# Design review of a minibinder against a Nocardia WXG100 protein

The target was a WXG100 family type VII secretion target from Nocardia.

Target sequence: MTDGYVANLSEIQDLVDAATRIGERIDQGLADTDRTVDGLHIGWSGDAAAAHRAKHDEWSAAAREMHEALGTLAAAVQRAHDVYSANSQHLTRMWPQ

Starting binder sequence: DEEEEDELEELEEAARAEEAEAKAIQAGIIEILKKVLDAADKILKPAKSMADLLKDLDDPYSKIADELKEDYKEIKELRDKMKEIQKKLDS

Predicted complex (target, then binder):
Amino acid sequence: MTDGYVANLSEIQDLVDAATRIGERIDQGLADTDRTVDGLHIGWSGDAAAAHRAKHDEWSAAAREMHEALGTLAAAVQRAHDVYSANSQHLTRMWPQ
Amino acid sequence: DEEEEDELEELEEAARAEEAEAKAIQAGIIEILKKVLDAADKILKPAKSMADLLKDLDDPYSKIADELKEDYKEIKELRDKMKEIQKKLDS
Repeated sequence: MTDGYVANLSEIQDLVDAATRIGERIDQGLADTDRTVDGLHIGWSGDAAAAHRAKHDEWSAAAREMHEALGTLAAAVQRAHDVYSANSQHLTRMWPQ
Repeated sequence: DEEEEDELEELEEAARAEEAEAKAIQAGIIEILKKVLDAADKILKPAKSMADLLKDLDDPYSKIADELKEDYKEIKELRDKMKEIQKKLDS
């Protein structure tokens, strides 16, 4: 249990780190698309511009949800690592190998 | 010696308390993973749709579409890995 617990936490941390990097790329892409969509609405027909804006808004809302959930996950994983490290430190002091 | 016996007793009680806290934290992590998976699913559909809308336009929109397709693939892979971990934690 302890070894599987630590391995899972390490794997989750790696995925959170990767997801954070991807989130930064998504944020930049959303910002670029926001600027582009604003320009397109001036020059595009109403139906095409409205469809593009709706897809962008869906993506932007979901990206914000993912960022919030990843932050919460990273905090929970850090807390779990802290608890495990304290427990492992106690066991190591008792029976050093 | 007496100091080592006291330290061992404190370590054992602390370990028991921390095991209970770790189990509670693990359950919380499983619930947060569900939220991350839900958010990832909510991103994947509009991200693909946006890439499809942009790919037929001129630069810079087609390059944004290419980047979105790569992000879509990475998020999908990450979601699948997190699902796998969630199953491990639930078992």

All structures and effects on binding described here came from computation, not measurement.

## E74D

With E74D, predicted binding stayed put. Glu74, on the binder's second helix, had formed salt bridges with target Arg21 and Arg25 and rested against Ile22. The shorter aspartate kept Arg25 and Ile22 but no longer reached Arg21, suggesting that this bridge added little. The starting design remained the template, the best design so far and the basis for the next mutant.

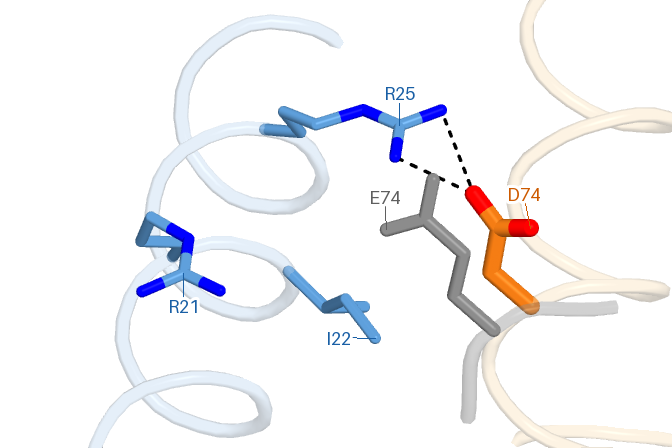
E74D with target Arg21, Ile22 and Arg25, showing the old side chain in gray, the new one in orange and target residues in blue. These views use one predicted model apiece and draw its polar contacts as dashes; the text counts only contacts that most of the models share.

## L53R

The L53R mutant's modelled binding paralleled the template's. Leu53, on the binder's first helix, had leaned on target His52, whereas arginine found no lasting partner. Nearby contacts with target Lys55 and Trp59 also slipped, while others appeared at Thr36 and Trp95. These shifts may have offset each other, and the substitution was not kept.

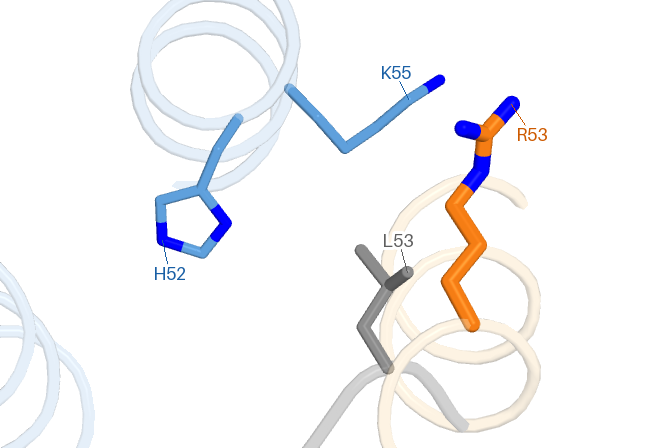
L53R beside target His52 and Lys55.

## L11F

In the predictions, the L11F mutant looked like a wash. Leu11, early in the binder's first helix, had touched target His90 and Met94. Phenylalanine kept Met94 and exchanged His90 for Leu91 and Trp95. This end of the target seemed to accept either hydrophobic side chain, and leucine stayed.

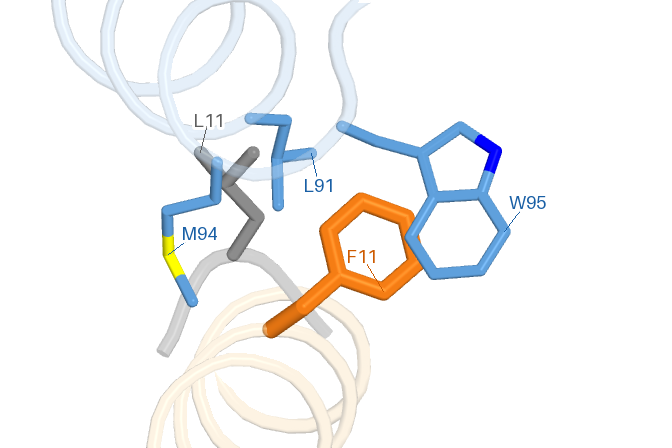
L11F with target Leu91, Met94 and Trp95, the old binder overlaid on the new pose.

## D38E

The binder bearing D38E was predicted to stick about as well as the template. Asp38, on the binder's first helix, had sat close to the like charge of target Glu65, while glutamate made no persistent target contact. Any repulsion this relieved was apparently minor, and the template was unchanged.

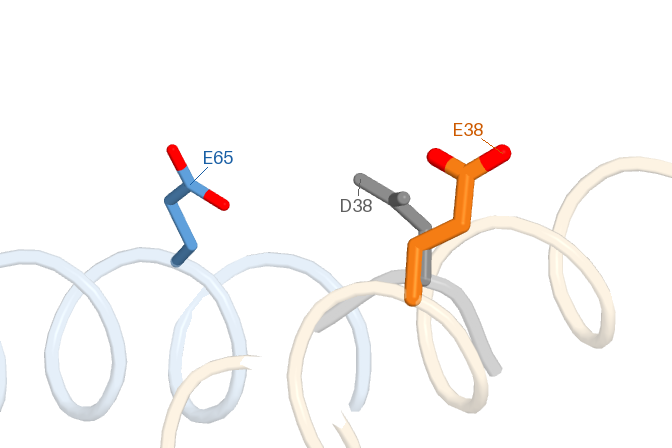
D38E near target Glu65.

## G28E

Predicted binding went up with G28E. Gly28, on the binder's first helix, had offered the target no steady contact, but glutamate formed a salt bridge with target Arg79. Binder Leu11, Glu12 and Ala14 also gained contacts with target Arg93, Met94 and His90, respectively, while binder Ile25 left target Val83. The new charge pair probably helped, as might replacing a flexible glycine within a helix. This mutant became the template.

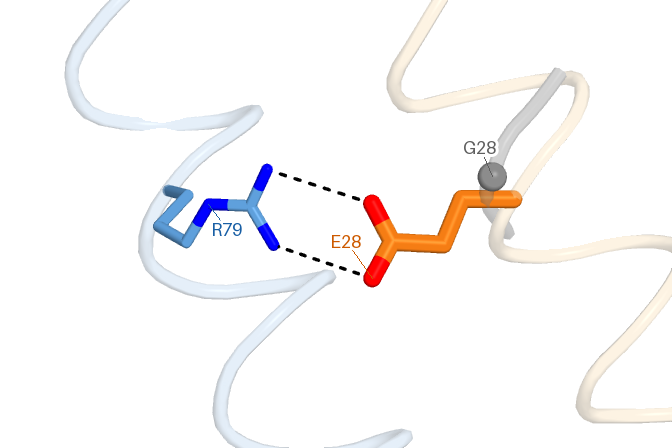
G28E with target Arg79.

## I29A

The I29A mutant's computed binding fell far short of the template's. Ile29, on the binder's first helix, had nestled against target Leu73 and Ala76. With alanine, the binder could not be placed reliably, so its new contacts were uncertain. Removing most of the side chain plausibly cost a hydrophobic anchor, and isoleucine was retained.

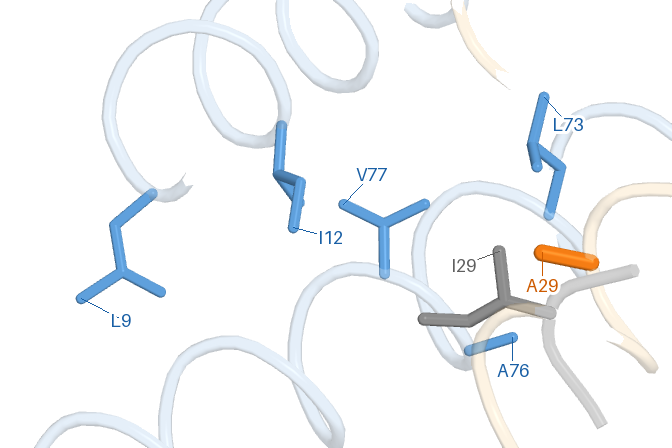
I29A with target Leu9, Ile12, Leu73, Ala76 and Val77.

## I43F

The I43F mutant looked like an even trade in predicted binding. Ile43, on the binder's first helix, had contacted target Trp59, Ala62, Ala63 and Met66. Phenylalanine held Trp59 and Ala63 and reached target Ile26, while binder Ile75 picked up target Met66. The hydrophobic patch apparently made room for a ring without rewarding it, so the substitution was dropped.

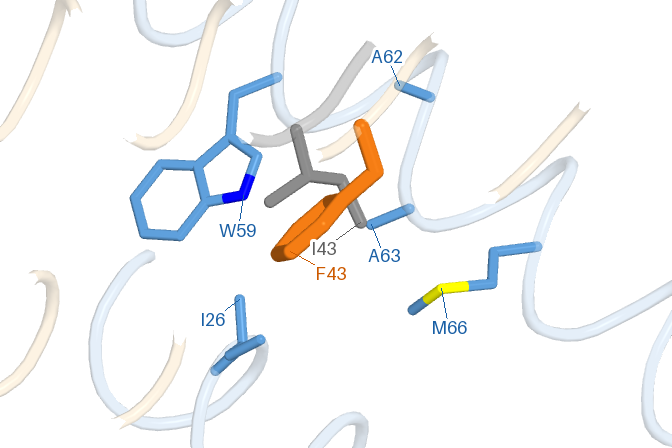
I43F among target Ile26, Trp59, Ala62, Ala63 and Met66.

## E21Y

The binder bearing E21Y was expected to hold the target less well than the template. Glutamate and tyrosine both lay against target Val83 from the binder's first helix, so the ring added no partner. Binder Leu8 lost target Met94, and binder Leu11 lost target His90 and Arg93. The local contacts did not explain the decline, though the helix's start may have shifted. Glutamate stayed.

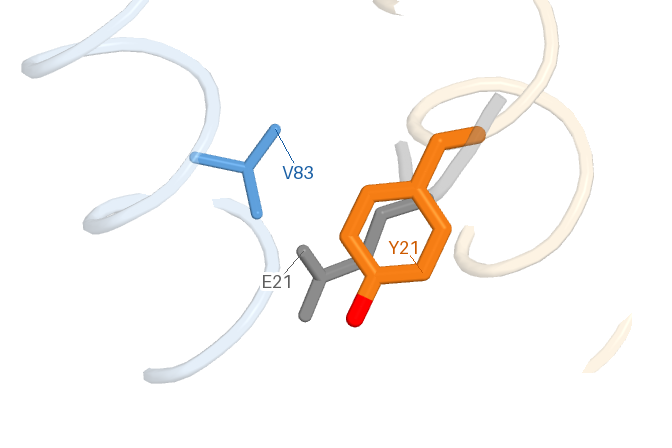
E21Y beside target Val83.

## L33Y

With L33Y, modelled binding went down sharply. Leu33, on the binder's first helix, had pressed against target Leu73, whereas tyrosine met target Leu15 instead. Binder Leu8 and Leu11 again lost contacts. A bulky ring with a polar hydroxyl probably fitted poorly among these leucines, and the mutant was set aside.

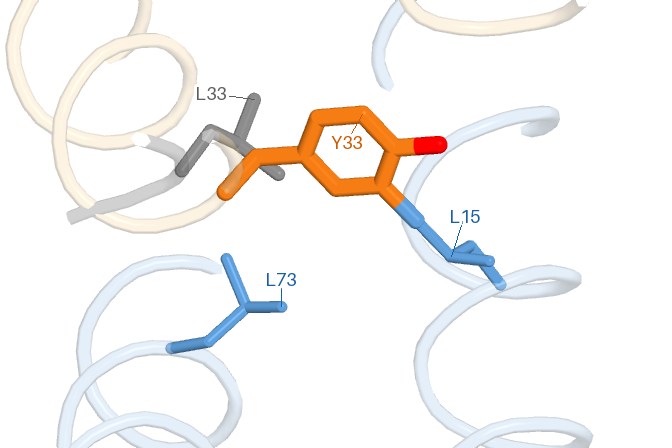
L33Y with target Leu15 and Leu73.

## M82L

The M82L mutant underperformed the template in predicted binding. Met82, on the binder's second helix, had no stable target contact in the template, while leucine reached target Leu15. Far away, however, binder Leu11 and Ala14 came off target His90, and Leu11 also left target Arg93. The branched side chain may have altered how the helices sat, and methionine was kept.

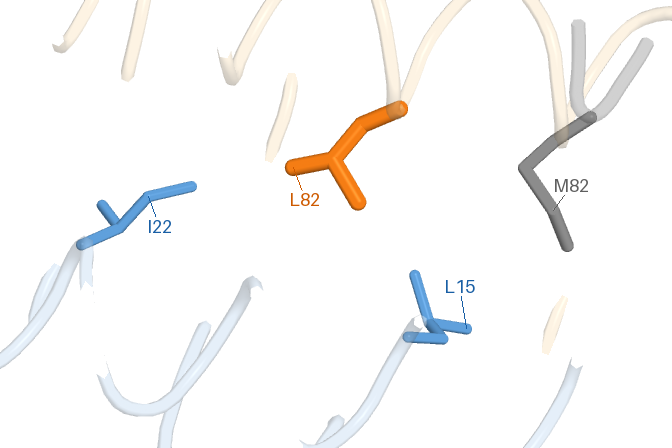
M82L with target Leu15 and Ile22, the old binder overlaid on the new pose.

## S49N

Frankly, the S49N mutant looked like a step backward in the predictions. Ser49, on the binder's first helix, had fitted against target Lys55, which asparagine only grazed. Binder Ala14 and Glu18 also lost target His90 and Val83, respectively. Asparagine's larger size and poor fit to helices could have contributed. Serine remained.

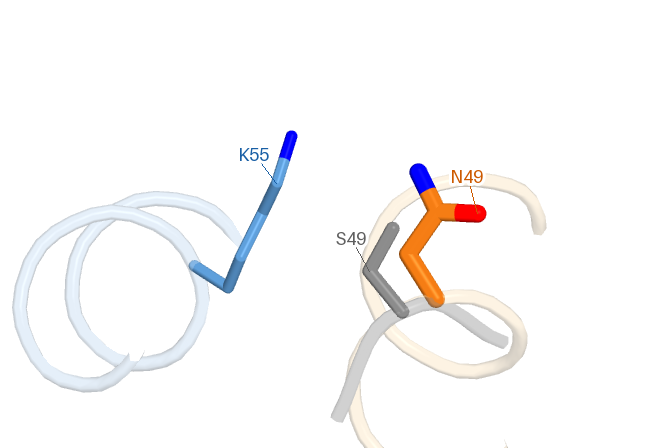
S49N near target Lys55.

## E28W

The binder bearing E28W was predicted to stick worse than the template. Tryptophan gave up binder Glu28's salt bridge with target Arg79 and lay on target Ala76, while binder Leu8 and Leu11 lost contacts. Both glycine and tryptophan thus trailed glutamate, suggesting that this position benefited from charge pairing more than from bulk. Glutamate was retained.

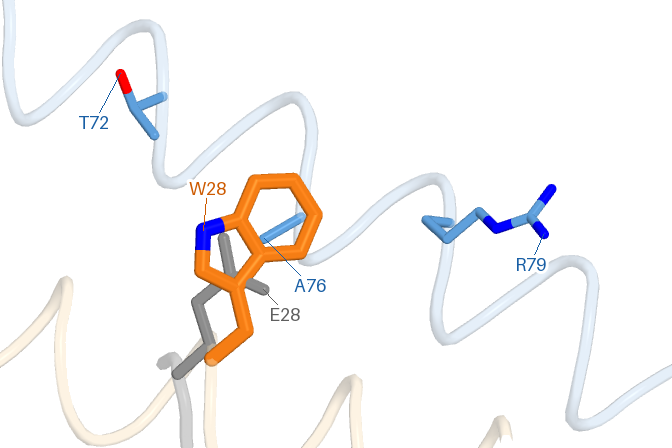
E28W with target Thr72, Ala76 and Arg79.

## I32N

Computed binding went down with I32N. Ile32, on the binder's first helix, had covered target Thr72 and Leu73, and asparagine touched the same pair. Burying a polar amide against leucine was probably less favorable than burying hydrocarbon, even with the partners unchanged. Contacts from binder Leu8 and Leu11 also fell away, and isoleucine stayed.

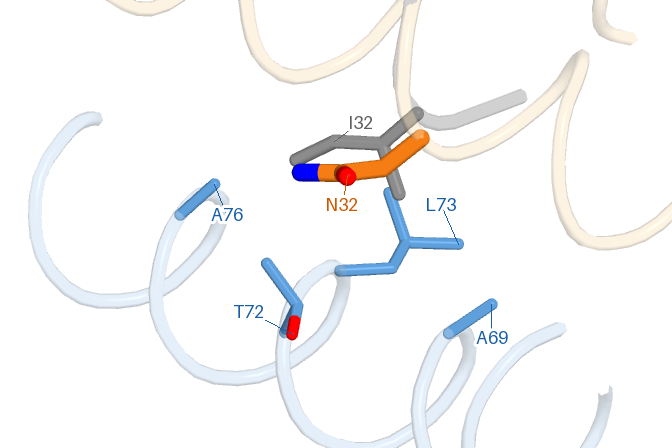
I32N among target Ala69, Thr72, Leu73 and Ala76.

## P60D

The P60D mutant's predicted binding trailed the template's. Pro60, at the start of the binder's second helix, had no consistent target partner. Aspartate made a hydrogen bond to target Thr36, but amid other shifts binder Ile29 lost target Leu73. The new bond may not have repaid that loss or the removal of proline's rigidity beside the loop. Proline was kept.

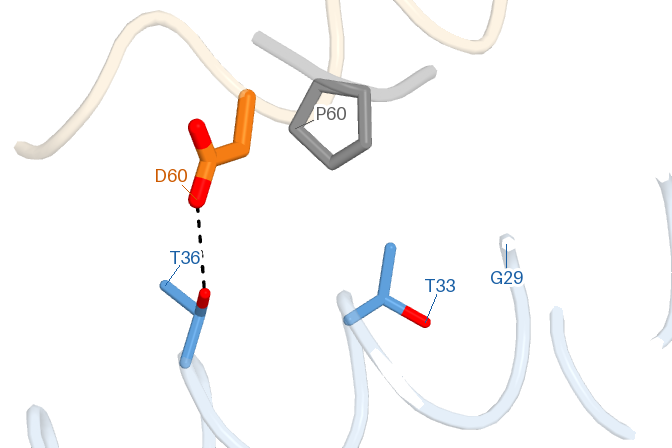
P60D with target Gly29, Thr33 and Thr36.

## L57E

The L57E mutant looked like a large improvement in predicted binding. Leu57, in the loop between the binder's helices, had only brushed target Ile42, whereas glutamate settled against target Leu40. Binder Gln26 gained a hydrogen bond to target Tyr84, and binder Val36 and Ala40 reached target Met66. Binder Asp38 no longer sat close to target Glu65, and binder Pro46 left target Glu58 and Trp59.

The glutamate formed no salt bridge, so its own contact hardly explained the gain. The altered loop may have let the whole binder seat better. This mutant, G28E+L57E, became the template.

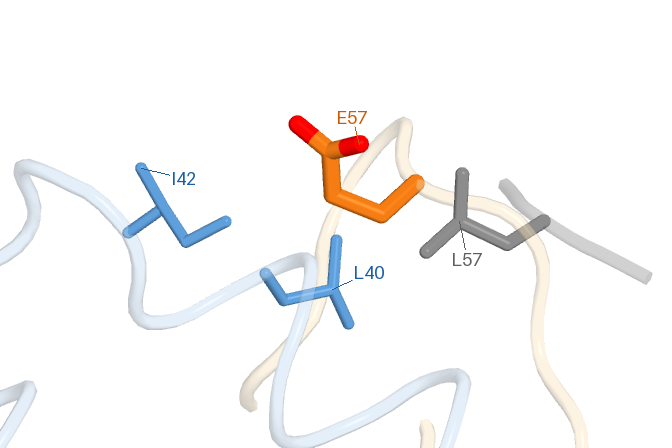
L57E beside target Leu40 and Ile42.

## D71L

The binder bearing D71L was modelled as sticking less well than the template. Asp71, on the binder's second helix, had touched target Ile22 and formed a salt bridge with Arg25. Leucine contacted both but could not pair charges, and binder Glu74 also lost its bridge to target Arg21. These arginines seemed to prefer acidic partners, so aspartate stayed.

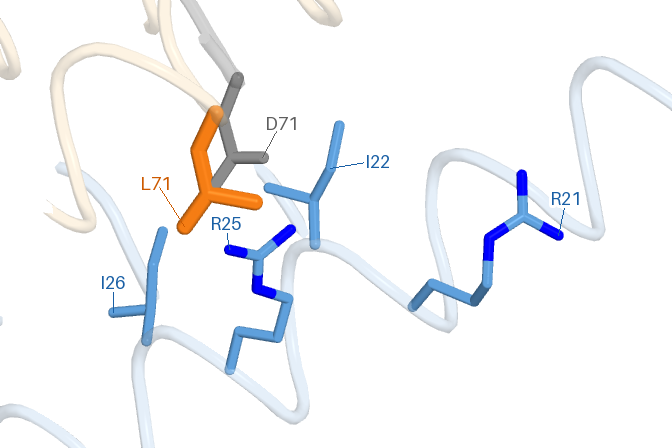
D71L with target Arg21, Ile22, Arg25 and Ile26.

## I64Y

With I64Y, expected binding held level. Ile64, on the binder's second helix, had rested on target Gly29 and Trp59. Tyrosine kept Gly29 and exchanged Trp59 for a hydrogen bond to target Asp32. The polar gain perhaps balanced the lost packing, and the template was unchanged.

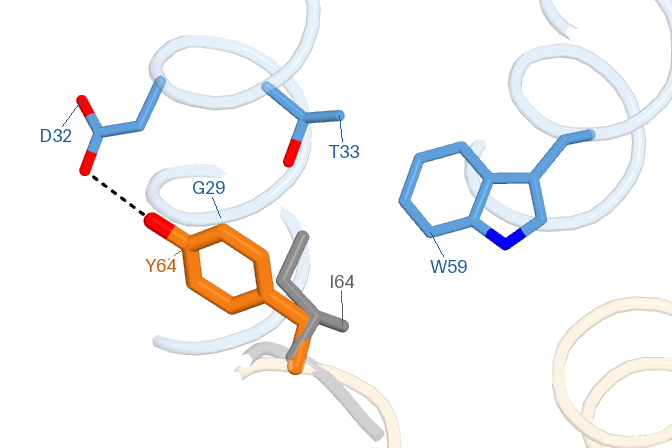
I64Y with target Gly29, Asp32, Thr33 and Trp59.

## I85A

The I85A mutant's computed binding roughly matched the template's. Ile85, near the end of the binder's second helix, had contacted target Ala7, Asn8 and Glu11, while alanine merely skimmed target Asp3. Packing at this end apparently contributed little. With no gain, the substitution was not carried forward.

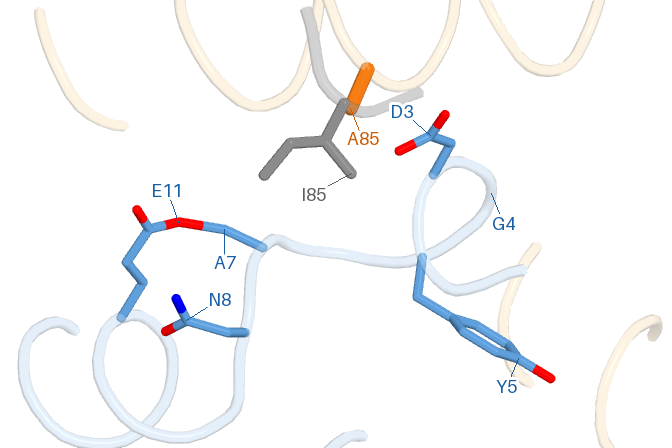
I85A with target Asp3, Ala7, Asn8, Glu11 and their neighbors.

## V36I

The V36I mutant looked like a wash in modelled binding. Val36, on the binder's first helix, had sat against target Met66, Ala69 and Leu70. Isoleucine kept these and added target Leu73. Valine presumably filled the site well enough already, and it was retained.

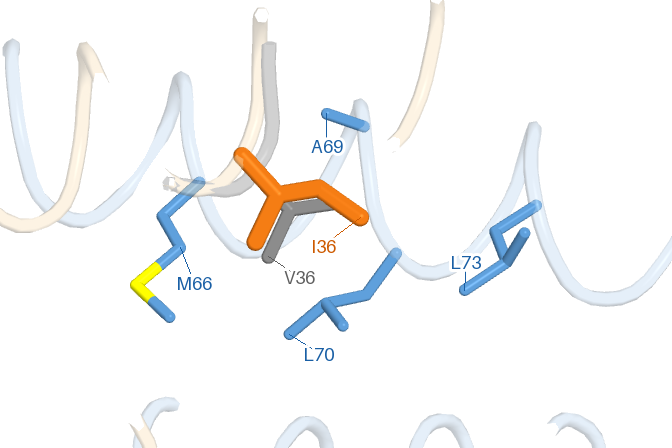
V36I among target Met66, Ala69, Leu70 and Leu73.

## G28E+L57E

The best design was G28E+L57E, which was predicted to bind far better than the start and had a confidently modelled interface.

Final binder sequence: DEEEEDELEELEEAARAEEAEAKAIQAEIIEILKKVLDAADKILKPAKSMADLLKDEDDPYSKIADELKEDYKEIKELRDKMKEIQKKLDS

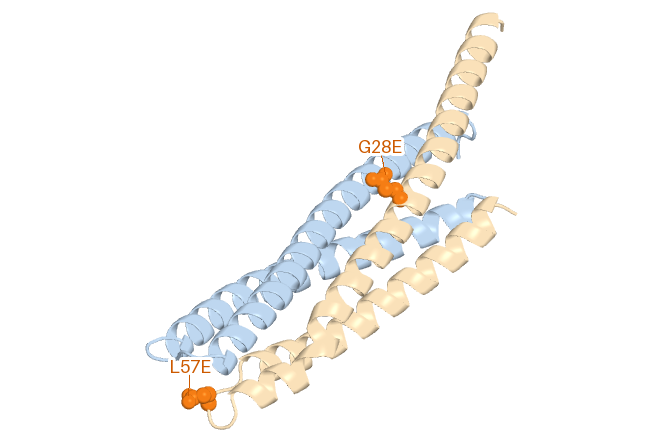
The whole final complex, with the target in pale blue, the binder in pale orange and the G28E+L57E side chains as orange spheres.

The predictions favored a hydrophobic face on the binder's first helix, centered on Ile29, Ile32 and Leu33 around target Leu73. Shrinking the first to alanine or enlarging the last to tyrosine was very costly, and a polar amide at position 32 also hurt. Binder Val36 and Ile43 extended this face toward target Met66 and Trp59, tolerating larger hydrophobic residues without benefit.

They also favored acidic side chains at binder position 28, facing target Arg79, and position 71, facing target Arg25, with hydrophobic replacements best avoided. Glutamate at loop position 57 gave the largest predicted gain, probably indirectly. Binder positions 11, 38, 53, 64, 74 and 85 tolerated the substitutions tried, whereas Glu21, Ser49, Pro60 and Met82 fared better than their replacements. Overall, the predictions favored preserving the aliphatic core and pairing acids with the target's arginines over simply adding bulk or contacts.